Scientist: The target is an MmcQ/YjbR family DNA-binding protein from Chloroflexota: MVTDGDRAAEEGLAGIRAVLAGFEDVEERLSHGEAAWFVRGGRQVAMFADRHHDDRVAVWIAAPPGVQAALVAARPDRYFRPTYVGPRGWVGAWLDTDCDRDEIGGLLLMAVELARGGRHRRRR

The starting nanobody, numbered sequentially along its chain, is: EVQLVESGGGLVQPGRSLTLSCAASGFTISNKYMGWYRQAPGKQRELVAAIFLGFASYADSVKGRFTISRDNAKNSIYLQMNSLRPEDTALYYCAARWALNGKVYWGQGTQVTVSS

Structure prediction before any mutation:
Amino acid sequence: MVTDGDRAAEEGLAGIRAVLAGFEDVEERLSHGEAAWFVRGGRQVAMFADRHHDDRVAVWIAAPPGVQAALVAARPDRYFRPTYVGPRGWVGAWLDTDCDRDEIGGLLLMAVELARGGRHRRRR
Amino acid sequence: EVQLVESGGGLVQPGRSLTLSCAASGFTISNKYMGWYRQAPGKQRELVAAIFLGFASYADSVKGRFTISRDNAKNSIYLQMNSLRPEDTALYYCAARWALNGKVYWGQGTQVTVSS
């Protein structure tokens, strides 16, 4: 029997993969037991956070300056400042609640562009 | 039916300005990744500007000259193009992306020609 937490994690992870699978230069890796996504030759895009030390399911997403603060201020029931990467401006999005999957998908697209920007600058 | 309709293109002299508009119908743009692309003859289509949740990004070639904006009430995005140059000559497309299924919808394009 699949629990509610298992369903949220399964559906959340599948949704992230559906968005990111369209990018040839985005690779999924296992990082400390969690799925994580990187641009090849570039920076990290996102990290899945499945019930690590709590009952919550989330994704941590790289974000440009100002995005974390704006989202957390507007919808603290949907977005949060994750540990470790939060000081770098990453935003966390809850996946085990009534989330806006199109909105989270758009954040993932933005994160891919951000991660590619480092690659482009390195080539110069 | 999802539609994106661009307007505002034309023939202008270098140094002048134009505003492009893209009206969306059949969906709400507020949570969509929206962008302007352009394609010059013989070249690949390239991203000019993108906007998501009020956060904008730009190609290096247009930074400081072009501004993308969004009006959720009019379900439209805009591209203000200042200090136009001959190399900005292209067919300009509006695009909307559904992140969940990867679908990208394109408008038919509006021509911008910058020449003396």
């Amino acid at each position: 029997m699949v629990t509610d937490g298992d369903r949220a994690a399964e559906e959340g992870l599948a949704g992230i993969r559906a968005v990111l699978a369209g990018f040839e230069d985005v690779e999924e890796r296992l990082s400390h037991g969690e799925a994580a996504w990187f641009v090849r030759g570039g920076r990290q895009v996102a990290m899945f956070a499945d019930r690590h030390h709590d009952d919550r399911v989330a994704v941590w997403i790289a974000a440009p300056p100002g995005v974390q603060a704006a989202l957390v201020a507007a919808r603290p029931d949907r977005y949060f400042r994750p540990t470790y990467v939060g000081p770098r401006g990453w935003v966390g999005a809850w996946l085990d609640t009534d989330c806006d999957r199109d909105e989270i998908g758009g954040l993932l697209l933005m994160a891919v562009e951000l991660a590619r920007g480092g690659r482009h600058r390195r080539r110069r | 039916e999802v539609q994106l309709v661009e307007s505002g293109g034309g023939l202008v002299q270098p140094g002048r300005s134009l505003t492009l508009s893209c009206a969306a119908s059949g969906f709400t743009i507020s949570n969509k990744y929206m962008g302007w692309y352009r394609q010059a003859p013989g070249k690949q289509r390239e991203l000019v500007a993108a906007i998501f949740l009020g956060f904008a990004s730009y190609a290096d070639s247009v930074k400081g000259r072009f501004t993308i904006s969004r009006d959720n009430a009019k379900n439209s995005i805009y591209l203000q193009m200042n200090s136009l140059r001959p190399e900005d000559t292209a067919l300009y497309y509006c695009a909307a992306r559904w992140a969940l299924n990867g679908k990208v919808y394109w408008g038919q394009g509006t021509q911008v020609t910058v020449s003396s």

Colleague: Every structure and effect on binding here is a prediction model's computed judgment, not a measurement.

Scientist: Is N101S, in the binder's CDR3, likely to harm binding?

Colleague: No, it is predicted to help, and this mutant becomes the working design. Neither Asn101 nor Ser101 keeps a steady hold on the target, and the binder's Leu100 loses its contact with target Asp102, so the contacts don't explain the gain.

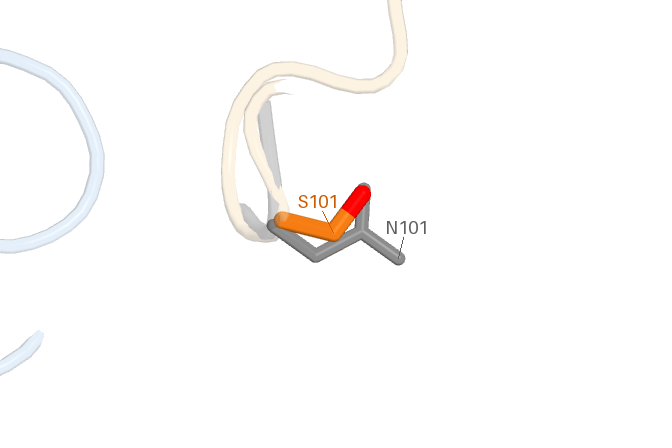
N101S is shown with the old side chain gray and the new one orange; target residues, blue in close-ups, are too distant to appear here. Throughout, dashed lines are the polar contacts of just the one model drawn; the description keeps to bonds found in a majority of the models.

Scientist: With A99G, also in CDR3, would you call the binder stronger or weaker?

Colleague: Stronger, by prediction, so the replacement is kept. Ala99 rests against the target's helical Gly105 and Leu109, whereas Gly99 makes a backbone hydrogen bond to target Asp102. The binder's Lys32 also picks up packing and a salt bridge with that aspartate, and its Tyr33 reaches target Gly106. Removing the methyl group may let the loop settle into a better fit.

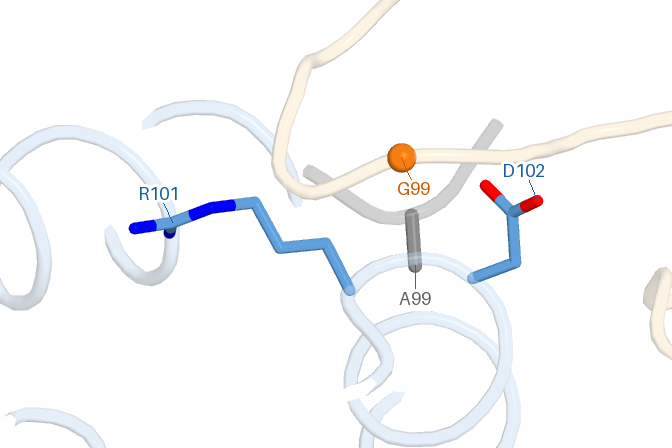
A99G is shown beside target Arg101 and Asp102, with the old binder laid onto the new pose.

Scientist: Does G99Y compromise binding relative to the working design?

Colleague: Yes, severely in the model, so Gly99 stays. Tyr99 lies against target Gly105, Gly106 and Leu109 but gives up the backbone hydrogen bond to target Asp102. The binder's Lys32 and Trp98 stop packing against that aspartate too. The ring seems to find room at its neighbors' expense.

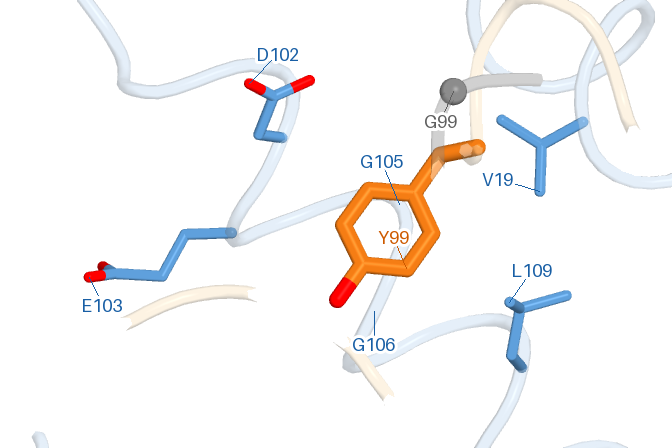
G99Y is shown near target Asp102, Gly105, Gly106 and Leu109, with the old binder laid onto the new pose.

Scientist: Does N31R, in CDR1, weaken binding?

Colleague: No, predicted binding looks about the same, and the working design keeps Asn31. The asparagine only grazes the target's acidic Asp100, Asp102 and Glu103, while arginine forms salt bridges with Asp100 and Glu103. The cost of shedding water and pinning down a flexible side chain may cancel that benefit.

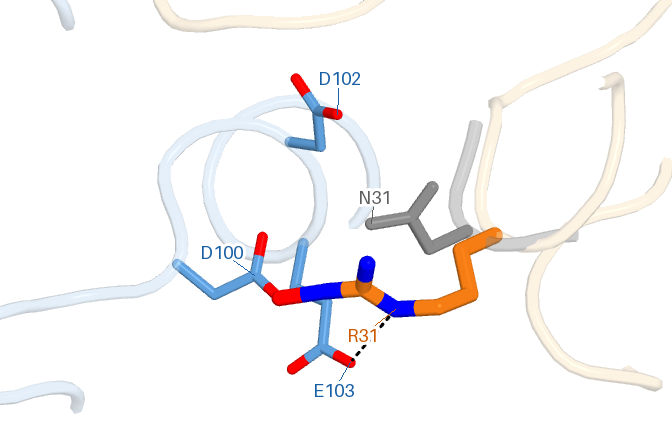
N31R is shown with target Asp100, Asp102 and Glu103.

Scientist: What does G99H do to the interaction with the target?

Colleague: It is computed to loosen it greatly, and is dropped. His99 retains the backbone hydrogen bond to target Asp102. The binder's Leu100 loses target Ile104, while its Tyr33 and Phe55 gain contacts, which hardly explains so large a loss. Since alanine, tyrosine and histidine all trail glycine, I infer that this position needs glycine's small size or backbone freedom.

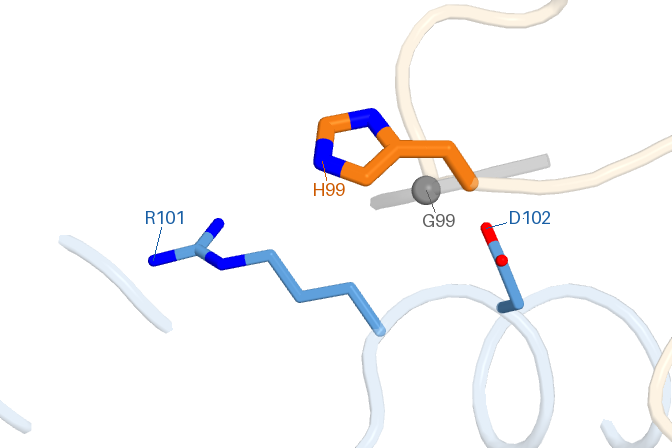
G99H is shown next to target Arg101 and Asp102.

Scientist: Does the mutant combining W98R, G99R and S101W in CDR3 retain less affinity than the working design?

Colleague: Yes, far less is predicted, and none of them is kept. Beforehand, the binder's Trp98 and Gly99 engage target Asp102, and its Ser101 skims target Gly15, Ala18 and Val19. The mutant can't be placed reliably, so its contacts are unknown. Losing Gly99 is a plausible cause, but the replacements can't be judged separately.

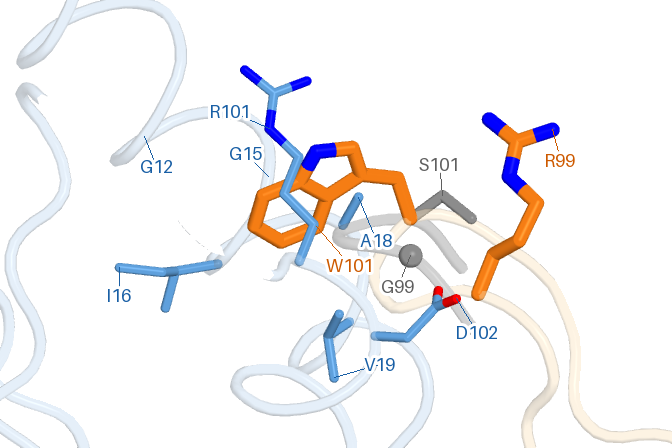
S101W and G99R are shown with target Gly15, Ala18, Val19, Arg101 and Asp102.

Scientist: Is L100S, in the same loop, likely to be harmful?

Colleague: Yes, it is predicted to harm binding, so Leu100 stays. Leucine nestles against target Gly15, Arg101 and Ile104. Serine keeps the Arg101 contact and adds hydrogen bonds to target Asp102, but leaves Gly15 and Ile104. Those polar bonds apparently don't repay the lost hydrophobic packing.

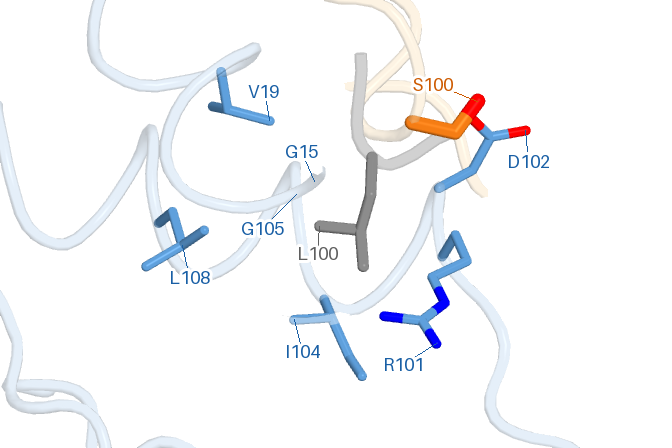
L100S is shown among target Gly15, Arg101, Asp102 and Ile104.

Scientist: Would K32W, in CDR1, make a stronger or weaker binder?

Colleague: Much weaker, as modelled, and it is set aside. Lys32 lies against target Asp102 and forms a salt bridge with it; with tryptophan, no dependable binding pose emerges. The missing positive charge, the added bulk or both could be responsible.

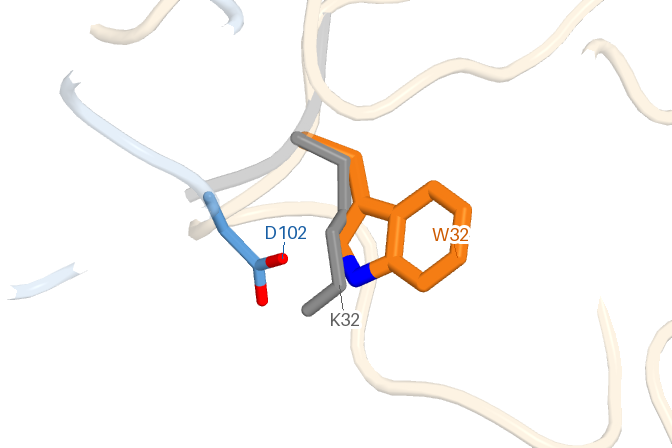
K32W is shown beside target Asp102, with the mutant laid onto the earlier design's pose.

Scientist: Does Y33F, next door, compromise binding?

Colleague: Yes, the predicted loss is large, so Tyr33 remains. Tyrosine covers target Gly106 and Leu109, while phenylalanine shifts to Leu109 and Met110. Only the hydroxyl is removed, and no hydrogen bond from it to the target is evident. It may help position the ring, but the contacts don't account for the size of the effect.

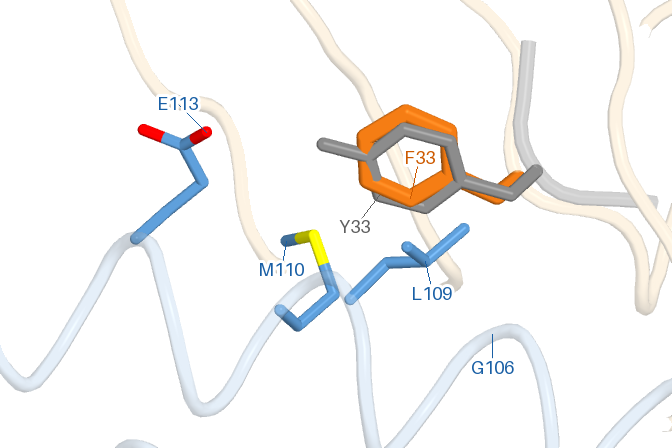
Y33F is shown with target Gly106, Leu109, Met110 and Glu113.

Scientist: Does F52G, in CDR2, weaken binding?

Colleague: Yes, sharply in the prediction, and it isn't adopted. Phe52 spans Glu103, Gly106, Leu107 and Met110 on the target's helix. The glycine mutant has no trustworthy pose, probably because nothing is left to cover that largely nonpolar patch.

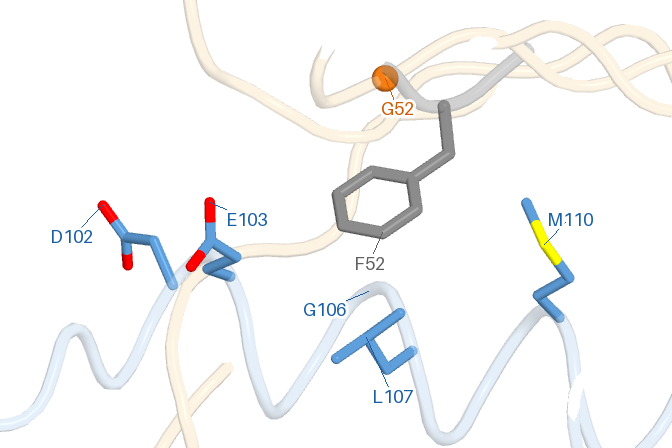
F52G is shown against target Glu103, Gly106, Leu107 and Met110.

Scientist: What do Y33P, L53I and S101N together do to the interaction?

Colleague: They are expected to loosen it greatly, so the working design stands. Its Tyr33 meets target Gly106 and Leu109, its Leu53 in CDR2 meets target Glu103, and its Ser101 makes only glancing contact. The mutant's placement is too uncertain to describe. Proline removes an aromatic ring and constrains the backbone, and S101N reverses an earlier gain, but no single replacement can be blamed.

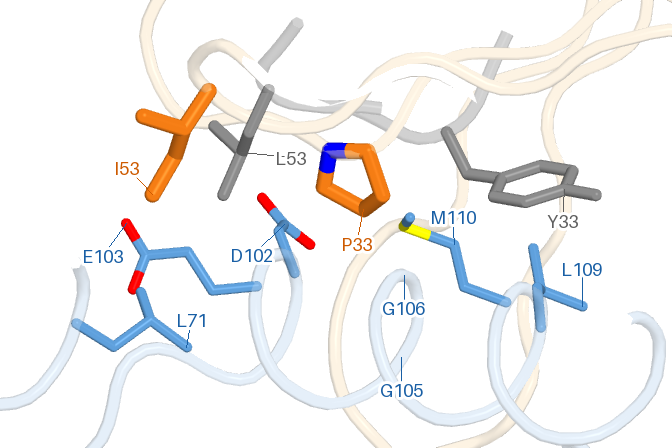
Y33P and L53I are shown with target Leu71, Glu103, Gly106, Leu109 and Met110.

Scientist: Does the S101G mutant retain less affinity than the working design?

Colleague: Yes, its computed affinity is far lower, so Ser101 stays. Serine brushes target Gly15, Ala18 and Val19, and glycine brushes only Ala18. Such faint contacts explain little. Another glycine may make CDR3 too flexible.

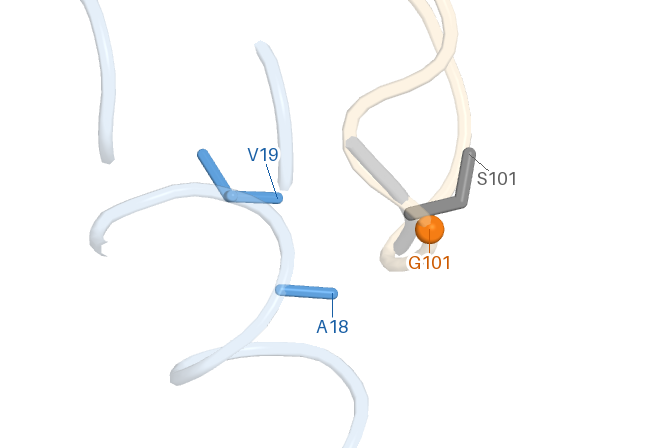
S101G is shown near target Ala18 and Val19.

Scientist: Is R97I, in CDR3, likely to hurt binding?

Colleague: Yes, the model expects it to, and Arg97 is retained. Both side chains lean on target Leu109, so the contacts don't reveal why. Arginine's reach or polar tip may supply something that the shorter, branched isoleucine cannot.

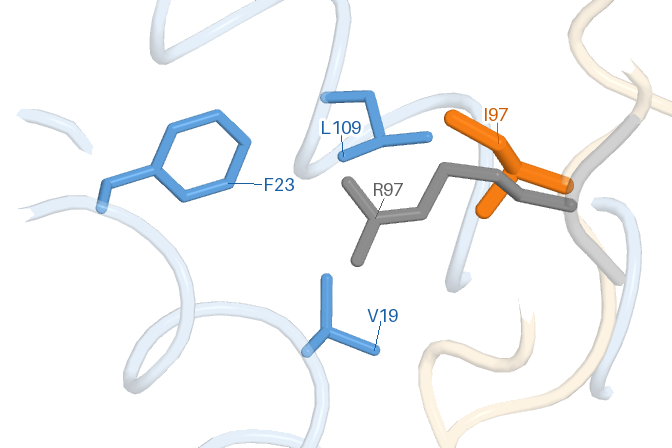
R97I is shown with target Val19, Phe23 and Leu109.

Scientist: If S101D is made, is the result stronger or weaker?

Colleague: Weaker, by prediction, so it is left out. Aspartate just grazes target Ala18 and lacks serine's light touch on target Gly15 and Val19. A charge may be unwelcome beside that nonpolar surface. With asparagine and glycine also trailing serine, the position seems to prefer a small, uncharged side chain to a larger one or none.

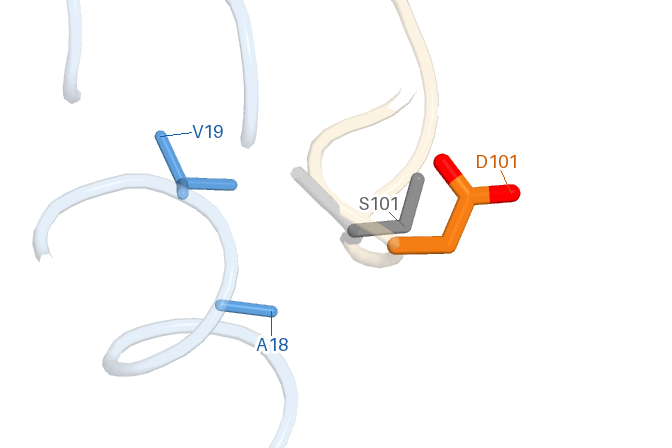
S101D is shown beside target Ala18 and Val19.

Scientist: Does combining N31K in CDR1 with G99H and G102F in CDR3 compromise binding?

Colleague: Yes, predicted binding falls steeply, and none is carried forward. Lys31 forms salt bridges with target Asp100 and Glu103 but sits near the like charge of target Arg78. Phe102 presses on target Ala18 and Val19, which glycine only skims. His99 loses the backbone hydrogen bond to target Asp102, and the binder's Lys32 and Trp98 stop packing there. G99H is very damaging alone and could suffice to explain this.

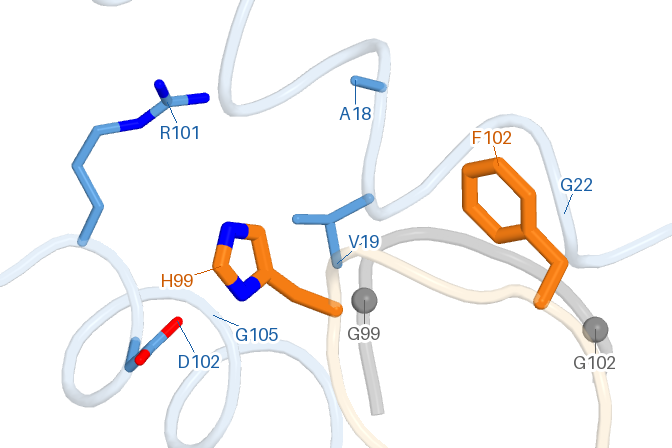
G99H and G102F are shown with target Ala18, Val19, Arg101 and Asp102, with the old binder laid onto the new pose.

Scientist: Does F52I weaken binding?

Colleague: No, it is predicted to strengthen it, and it joins the working design. Ile52 keeps target Gly106 and Met110 while giving up Glu103 and Leu107. Meanwhile, the binder's Phe55 gains target Ala70 and Leu71, and its Leu100 gains target Val19. Given glycine's poor showing, this site probably needs a hydrophobic side chain, with a compact one letting its neighbors settle closer.

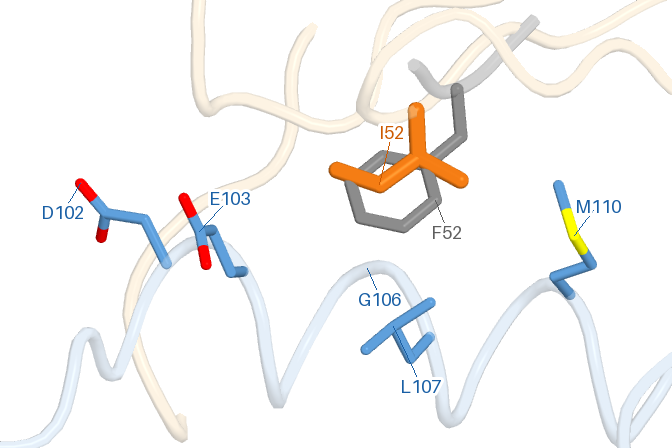
F52I is shown against target Glu103, Gly106, Leu107 and Met110.

Scientist: What do G54E and S57T in CDR2, together with L100F in CDR3, do to the interaction?

Colleague: They tighten it in the model, and this mutant becomes the working design. Gly54 and Ser57 have no lasting target contact, whereas Glu54 grazes target Ala70 and Thr57 grazes target Met110 and Glu113. Phe100 keeps leucine's contacts with target Gly15, Arg101 and Ile104, and trades Val19 for Leu95. The binder's Gly102 also gains a backbone-to-backbone hydrogen bond with target Ala18. The ring may fill its hollow better, but no mutant isolates its contribution.

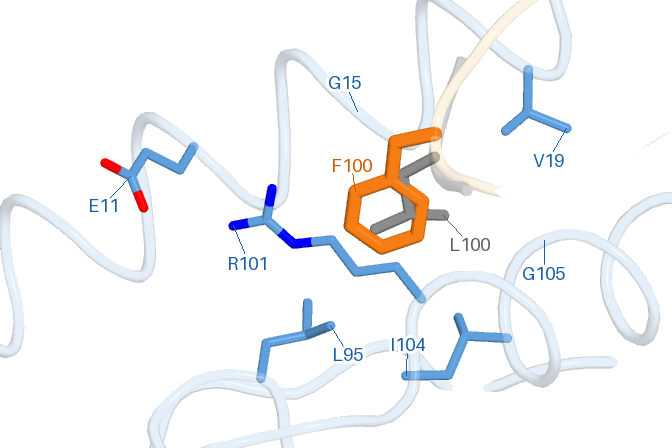
L100F is shown among target Gly15, Val19, Leu95, Arg101 and Ile104.

Scientist: Which design comes out best overall?

Colleague: That one, which is predicted to bind far better than the start. It carries F52I, G54E, S57T, A99G, L100F and N101S: EVQLVESGGGLVQPGRSLTLSCAASGFTISNKYMGWYRQAPGKQRELVAAIILEFATYADSVKGRFTISRDNAKNSIYLQMNSLRPEDTALYYCAARWGFSGKVYWGQGTQVTVSS

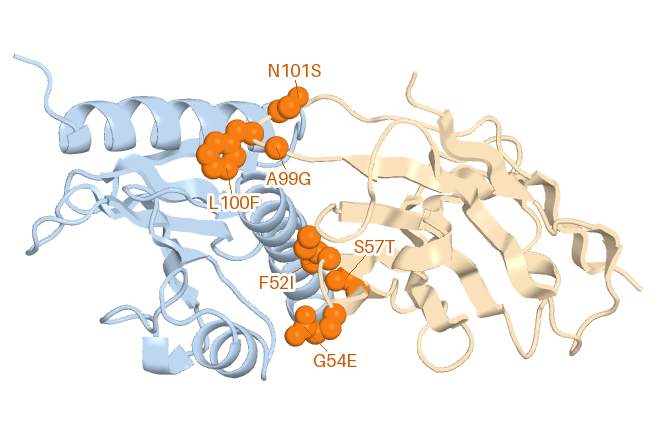
The whole final complex is shown with the target pale blue, the binder pale orange and the side chains that differ from the start as orange spheres.

Scientist: So what does this target want from a binder?

Colleague: The predictions favor a binder that surrounds target Asp102, with a salt bridge from Lys32, packing from Trp98 and hydrogen bonds from Asn31 and the Gly99 backbone. Along the target's Gly106, Leu109 and Met110, they favor tyrosine at binder position 33, a compact hydrophobic residue at 52 and arginine at 97. The binder's Phe55 covers target Val67, Ala70 and Leu71. In CDR3, they favor glycine at 99, a large hydrophobic residue at 100 and serine at 101.

They argue against adding a side chain at binder position 99, putting glycine at 52 or 101, placing an acid at 101, removing Tyr33's hydroxyl or swapping Lys32 for a bulky aromatic. Extra polar contacts are no guarantee either: new salt bridges at 31 bring no predicted gain, and hydrogen bonds at 100 don't appear to make up for lost hydrophobic packing.